The target is a STAS/SEC14 domain-containing protein from an unclassified Marinomonas, and the sequence used here may be a single domain of it. The binding site spans helical surface, an adjoining strand and nearby loops.

Target sequence: MAFSLAREENNIIKVVFNDAVDFQQRVAAVDQVCQLVQEGEVVKLLVDLSHFENLMTLEEQEKFGIYLASQDELENAKVASVTAHACSENVIVEAVAFTNGYQVVNFHSLKDAQAWLLGEFN

The binder is a 75-residue minibinder that meets this site with two helices.

Starting binder sequence: QLSREEKIRIIRKIASDINKAIRELMEKVKEVKKKFSFTGDDDDEFDIEEIQKMIDYLMEFLEELLEQPSELLIQ

Predicted starting complex, target first:
Amino acid sequence: MAFSLAREENNIIKVVFNDAVDFQQRVAAVDQVCQLVQEGEVVKLLVDLSHFENLMTLEEQEKFGIYLASQDELENAKVASVTAHACSENVIVEAVAFTNGYQVVNFHSLKDAQAWLLGEFN
Amino acid sequence: QLSREEKIRIIRKIASDINKAIRELMEKVKEVKKKFSFTGDDDDEFDIEEIQKMIDYLMEFLEELLEQPSELLIQ
């Protein structure tokens, strides 16, 4: 798989994409996150895209953005993404998901993202 | 004065309009690429390049636009 997923000791669900990632792999990651979500949980999700290579076409990115925004398990999630510099490889996904009610806060450091999710960011 | 929620709502409306424009341009590129595959016409190739430039511009604008909600949510 092009990603790893784990619930960390601090209760953050962390997804790391390490290589070239296609549409099916992005959907699989979302599905696996949703399976980890417990009833009544305020989800804290960290998505590490710092080493991400996007294989999705623009059409696939649009479809994925809509799919992402439609997940009931993530409706009230606190979501942080980590990118190396610019999020241009993920911007269509973010924009489409955003217009459908999904929100993510983007960071350029894993440390800052984790701090924000834990309410320790200043 | 606009509340944080109202600002996010406005940004969401602008992003929605831009997403729609990008989708329409992407459909246009598909149409012209299909035509180009049959004709080989240099005018079709130029049209593809021009439409792609418009898409790139809108994607850059989206990237800048989406920085605003991130800043609002951190506060």

At the outset, binder helix 1 runs past target F98, T99, A95 and I92 toward L58, E59 and E62. Helix 2 shares part of that surface and continues to target V105 and F121. Every complex here is a model, and every binding outcome is a prediction rather than a measurement. Each step makes one substitution in the template, the best binder so far.

## Step 1: R23Y

For the binder carrying R23Y, predicted association is disfavored relative to the template. In helix 1, R23 forms a salt bridge with target E62. Tyrosine has no positive charge to offer that carboxylate, which may explain the loss, although the variant cannot be placed reliably on the target.

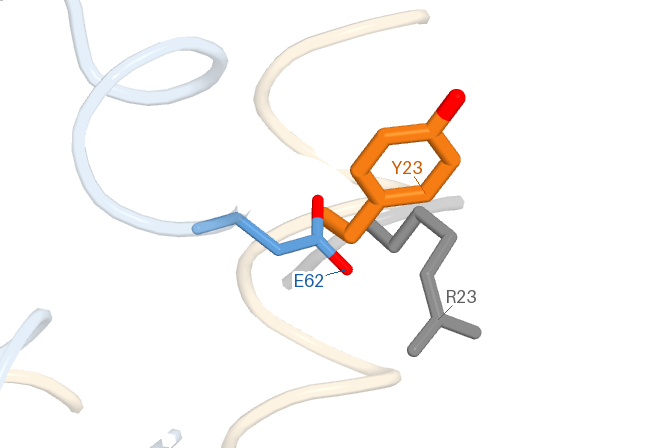
R23Y beside target E62, with the old side chain in gray, the new one in orange and target residues in blue. Throughout, dashed lines are the polar contacts of just the one model drawn; the description keeps to bonds found in a majority of the models.

## Step 2: I74L

Against the template, I74L likely ties on predicted binding. At the end of helix 2, I74 rests against target V105 and F121. Leucine keeps both and also reaches F107 and W116. Either isomer suits this nonpolar patch chemically, and the added contacts bring no clear gain, so isoleucine stays.

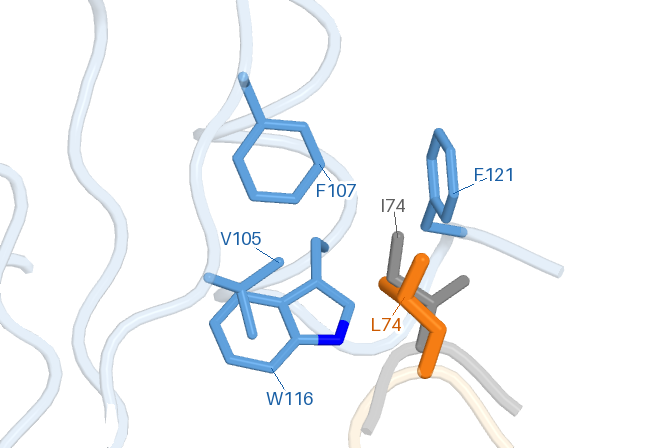
I74L with target V105, F107, W116 and F121.

## Step 3: E63A

Applied to the template, E63A is predicted to favor binding. In helix 2, E63 lies against target S88, whereas alanine meets C87 in the target loop. Binder L62 gains contact with target V91, while binder A15 loses target F98. A small, uncharged, helix-friendly residue plausibly lets helix 2 settle closer. E63A enters the template.

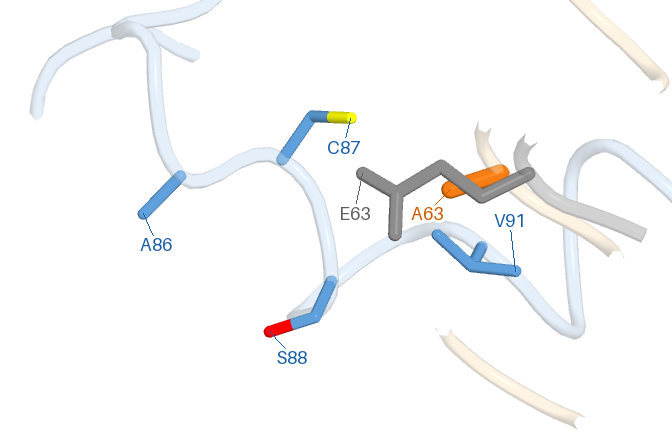
E63A with target A86, C87, S88 and V91.

## Step 4: S70Y

S70Y greatly weakens predicted affinity for the target. In helix 2, S70 touches target V105 and hydrogen-bonds to the backbone of N106 in the strand. The tyrosine variant has no dependable bound model. A bulky ring probably cannot fit where serine approaches the backbone so closely, and S70 stays.

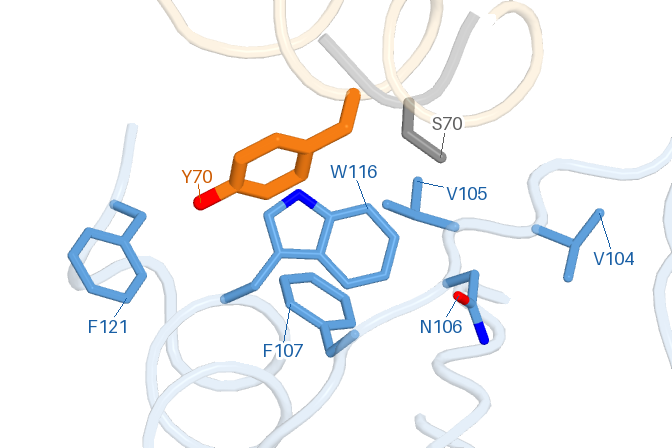
S70Y with target V104, V105, N106, F107, W116 and F121.

## Step 5: I74L

For the binder carrying I74L, now alongside A63, predicted association is disfavored relative to the template. Here I74 already reaches target F107 as well as V105 and F121, so leucine adds only W116. The contacts do not explain the loss, but this substitution tied earlier, so its effect appears to depend on the surrounding design.

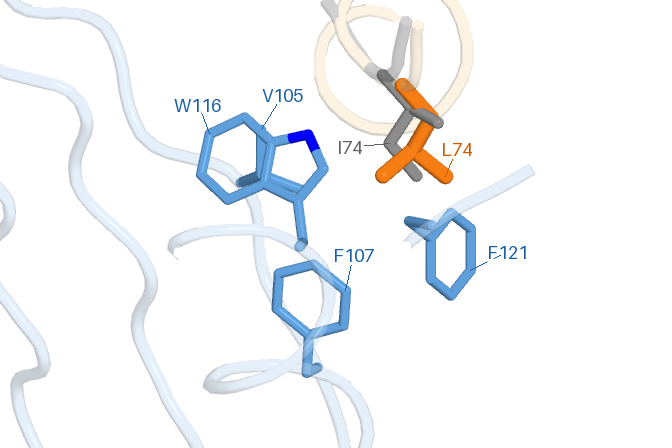
I74L in the A63 background, with target V105, F107, W116 and F121.

## Step 6: I8F

Against the template, I8F likely ties on predicted binding. Early in helix 1, I8 lies against target F98, while phenylalanine only grazes F98 and V105.

Elsewhere, binder M26 and K30 pick up target E59, the latter through a salt bridge, and binder M59 meets target L58. Binder P69, S70 and L73 lose nonpolar contacts with target F98, V105 and Q103, respectively. These gains and losses seem to cancel, and I8 stays.

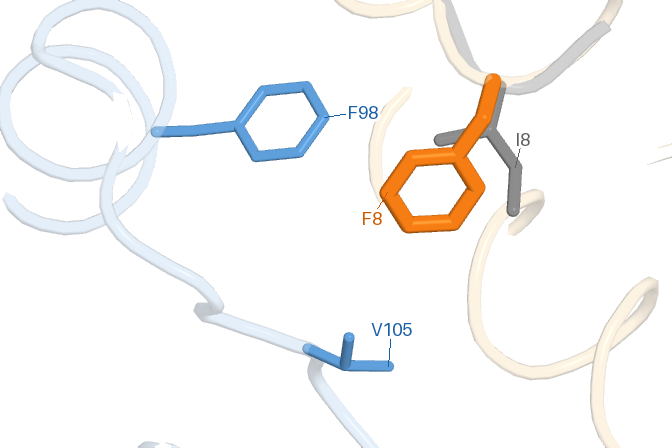
I8F with target F98 and V105, the old binder overlaid on the new pose.

## Step 7: L73D

Applied to the template, L73D is predicted to disfavor binding strongly. Near the end of helix 2, L73 covers target Q103 and V105. With aspartate, the binder's placement becomes uncertain. The likely cost is twofold: nonpolar coverage disappears, and a charge that prefers water is set against a valine.

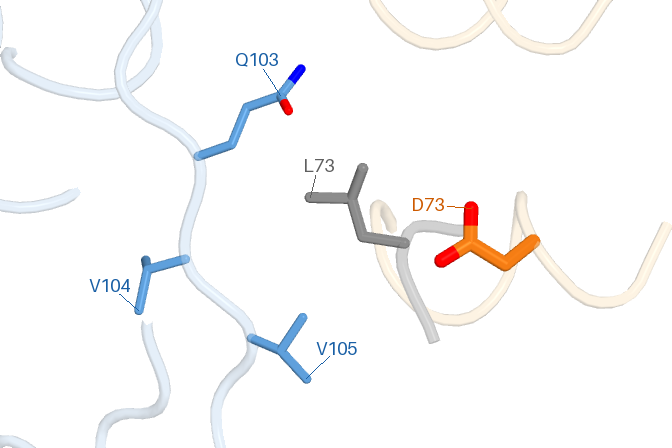
L73D with target Q103, V104 and V105, the variant overlaid on the earlier design's pose.

## Step 8: R12K

R12K weakens predicted affinity for the target. From helix 1, R12 lies along target F98 and T99 and hydrogen-bonds to the F98 backbone. Lysine retains only the nonpolar contact with F98. Since the charge is unchanged, arginine's longer reach and broader hydrogen-bonding group probably matter in this template, which keeps R12.

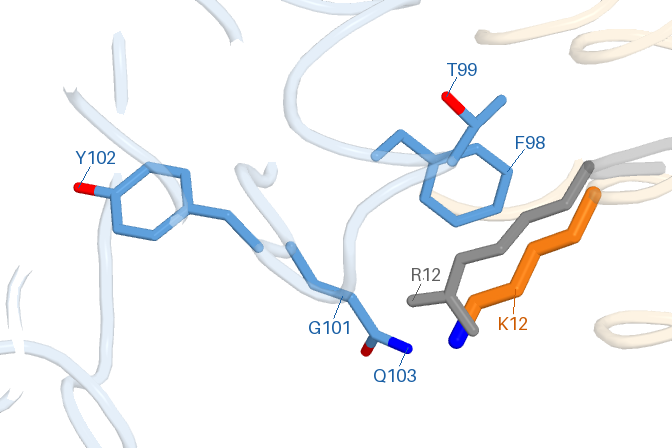
R12K with target F98, T99, G101, Y102 and Q103.

## Step 9: I8V

For the binder carrying I8V, predicted association is disfavored relative to the template. Valine is one carbon smaller than the isoleucine that touches target F98, and the variant finds no well-defined position. Given that phenylalanine was tolerated, this helix 1 position may need a certain amount of nonpolar bulk.

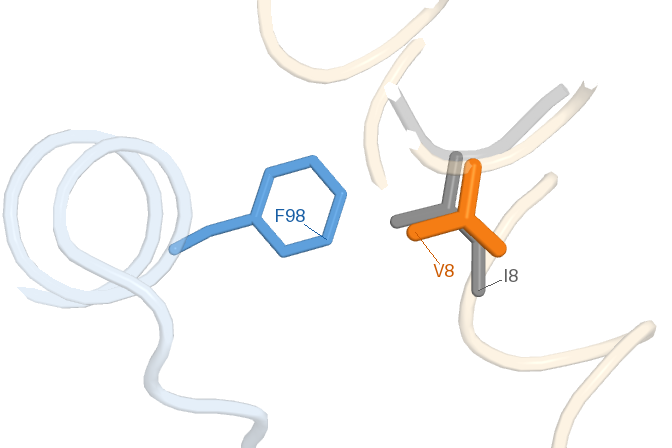
I8V beside target F98.

## Step 10: I22V

Against the template, I22V likely loses on predicted binding by a wide margin. In helix 1, I22 makes only glancing contact with target I92, and the valine variant cannot be positioned with confidence. So light a contact does not explain so large a loss. Isoleucine may also support the binder's own helix packing.

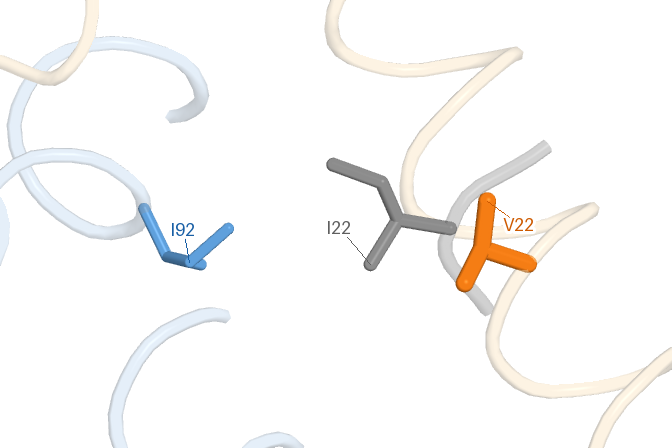
I22V beside target I92, the variant overlaid on the earlier design's pose.

## Step 11: I8E

Applied to the template, I8E is predicted to disfavor binding strongly. It puts a carboxylate where isoleucine meets the ring of target F98, and no reliable complex emerges. The series at binder position 8 suggests that a large hydrophobe is acceptable, a smaller one is costly and a negative charge is costlier still.

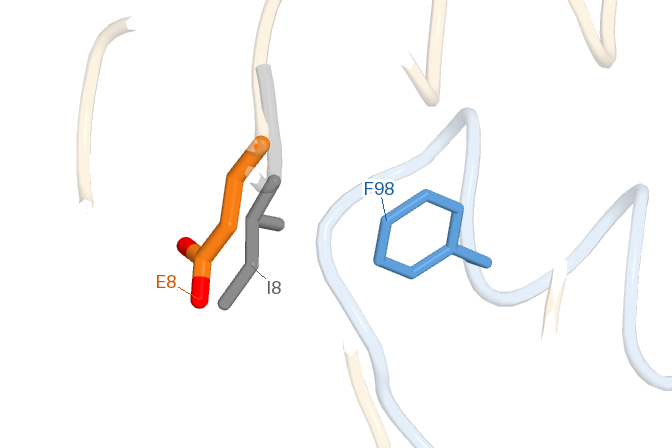
I8E beside target F98.

## Step 12: M59Q

M59Q weakens predicted affinity for the target. In helix 2, M59 leans on target I92. Glutamine is similar in length but ends in a polar amide, presumably a poor partner for isoleucine. The variant's binding mode is unresolved, and methionine stays.

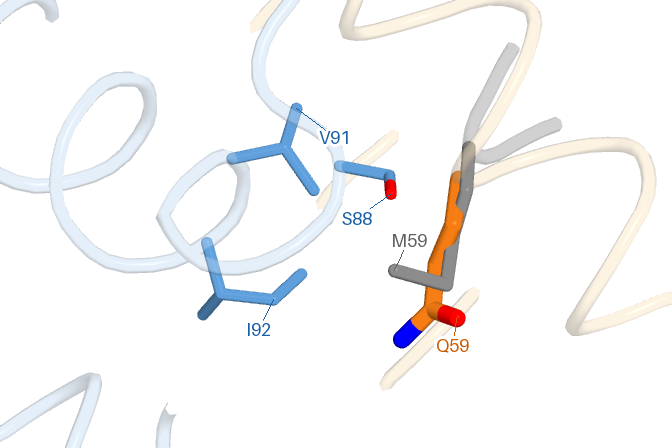
M59Q with target S88, V91 and I92.

## Step 13: I11Y

For the binder carrying I11Y, predicted association is on par with the template. Both side chains reach from helix 1 to target F98. Binder E60 gains contact with target C87, while binder S70 loses its hydrogen bond to the target N106 backbone. There seems to be room for a ring but no net benefit, so I11 stays.

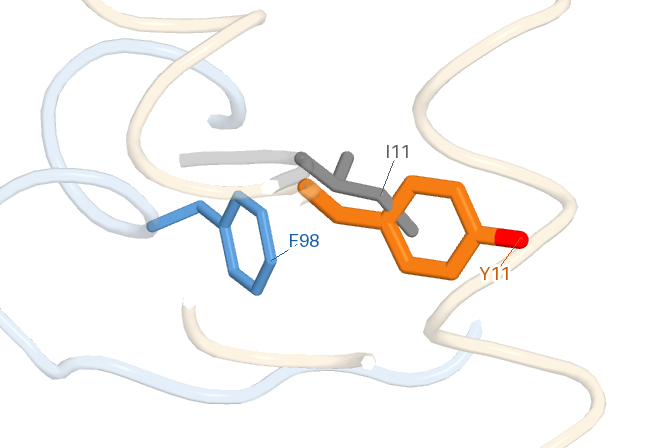
I11Y beside target F98.

## Step 14: P69A

Against the template, P69A likely wins on predicted binding by a wide margin. Proline and alanine both touch target F98 from helix 2. The new contacts come from binder E67, which now meets target A86 and hydrogen-bonds to H108.

Proline lacks the backbone amide hydrogen that a regular helix needs. Alanine restores it, which may let this stretch align better with the target. The template now carries E63A and P69A.

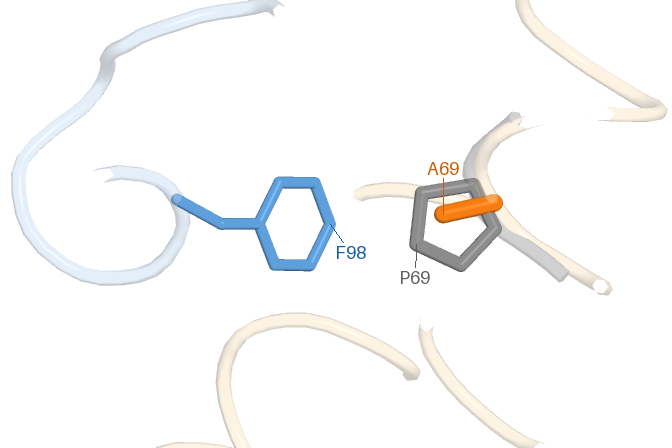
P69A beside target F98.

## Step 15: N19Q

Applied to the template, N19Q is predicted to be binding-neutral. In helix 1, N19 now only brushes target A95, V96 and T99. The longer glutamine rests on V96 and hydrogen-bonds to target E62. That bond may merely repay the cost of taking two polar groups out of water, and N19 stays.

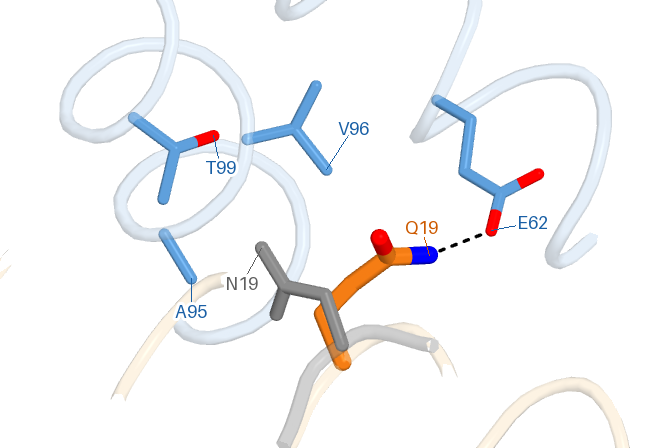
N19Q with target E62, A95, V96 and T99.

## Step 16: R23K

R23K leaves predicted affinity for the target as it is. Like arginine, lysine lies against target E62 and forms a salt bridge with it. Taken with the tyrosine result, this suggests that a flexible, positive side chain matters more here than which one is used. The template keeps R23.

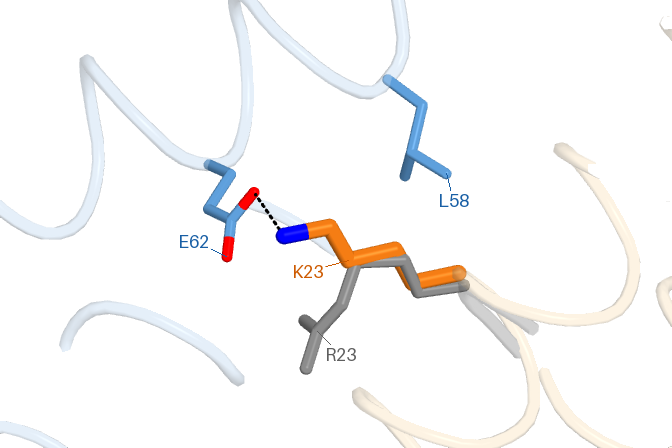
R23K with target L58 and E62.

## Step 17: E60R

For the binder carrying E60R, predicted association is on par with the template. In helix 2, either side chain just skims target C87. Tolerance of a charge reversal suggests a position largely exposed to solvent, and E60 stays.

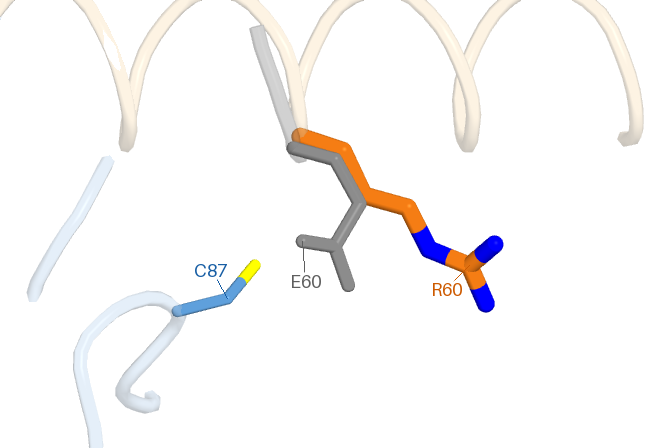
E60R beside target C87.

## Step 18: E67D

Against the template, E67D likely ties on predicted binding. From helix 2, E67 touches target A86 and hydrogen-bonds to H108. The shorter aspartate loses that bond and makes only faint contact with A86 and N106. E67 stays, but the tie suggests that its hydrogen bond is not the main source of the gain from P69A.

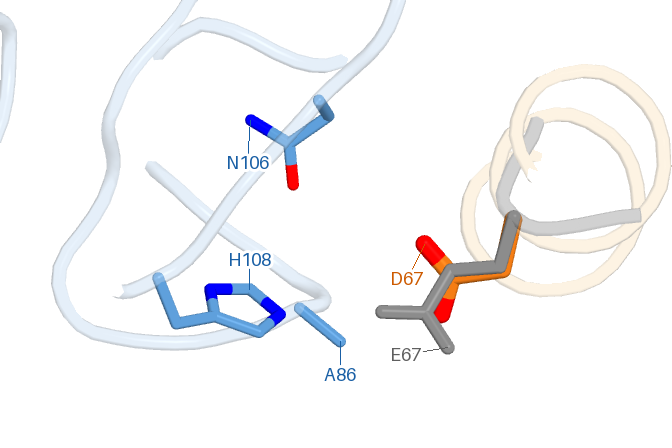
E67D with target A86, N106 and H108.

## Step 19: L62I

Applied to the template, L62I is predicted to favor binding. In helix 2, binder L62 contacts target A95, whereas isoleucine contacts V91. Helix 1 also changes its grip: A15 regains target F98, and I18 gains target A95 and T99. Binder I8 and R12 lose contact with F98, including the arginine's backbone hydrogen bond.

Branching closer to the backbone may seat both helices better on this nonpolar surface. L62I is carried forward.

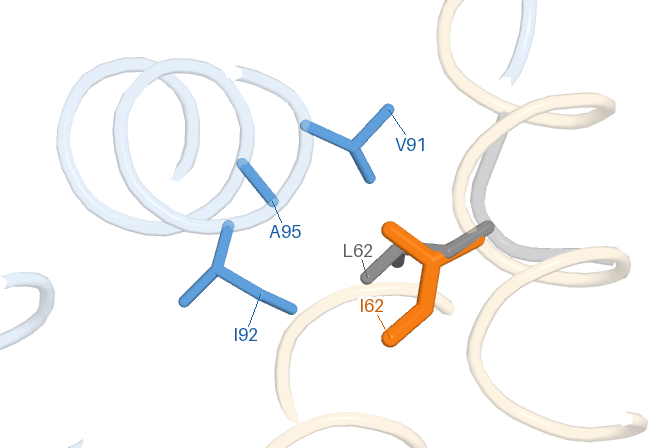
L62I with target V91, I92 and A95.

## The final design

The best design overall combines E63A, P69A and L62I. It is predicted to bind far better than the starting binder, and its interface is modeled with confidence.

Final binder sequence: QLSREEKIRIIRKIASDINKAIRELMEKVKEVKKKFSFTGDDDDEFDIEEIQKMIDYLMEFIAELLEQASELLIQ

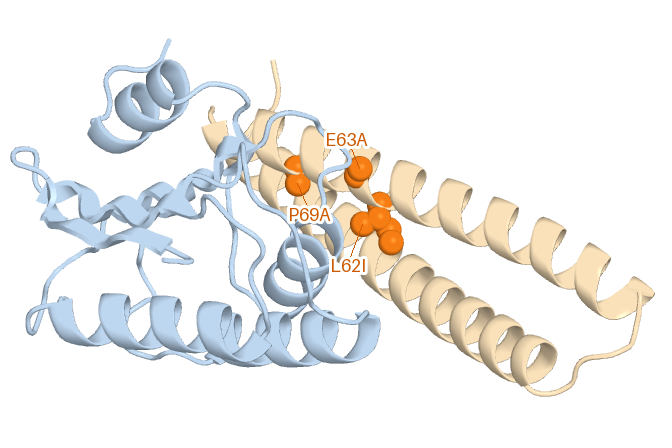
The whole final complex, with the target in pale blue, the binder in pale orange and side chains that differ from the start as orange spheres.

## What this target wants

The predictions favor broad nonpolar coverage of the target helix bearing V91, I92, A95, V96 and F98. Binder I11, A15, L66 and A69 surround F98, while I18, I22, M59 and I62 cover the rest. Binder L25, M26 and V29 extend the interface to target L58. At the other end, binder L73 and I74 cover target V105, with I74 also reaching F107, W116 and F121.

Small residues are favored where helix 2 comes close: alanine at binder positions 63 and 69, and serine at 70 for its hydrogen bond to the target N106 backbone. Shape matters among hydrophobes, with isoleucine preferred to valine at 22 and to leucine at 62. Binder positions 11, 19, 60 and 67 tolerate the alternatives tried. Earlier templates also favor a large hydrophobe at 8, arginine at 12 and a positive charge at 23, though these are not among the final design's main contacts.

The predictions argue against negative charge at binder positions 8, 63 and 73, a polar amide at 59, proline at 69 and a bulky ring at 23 or 70.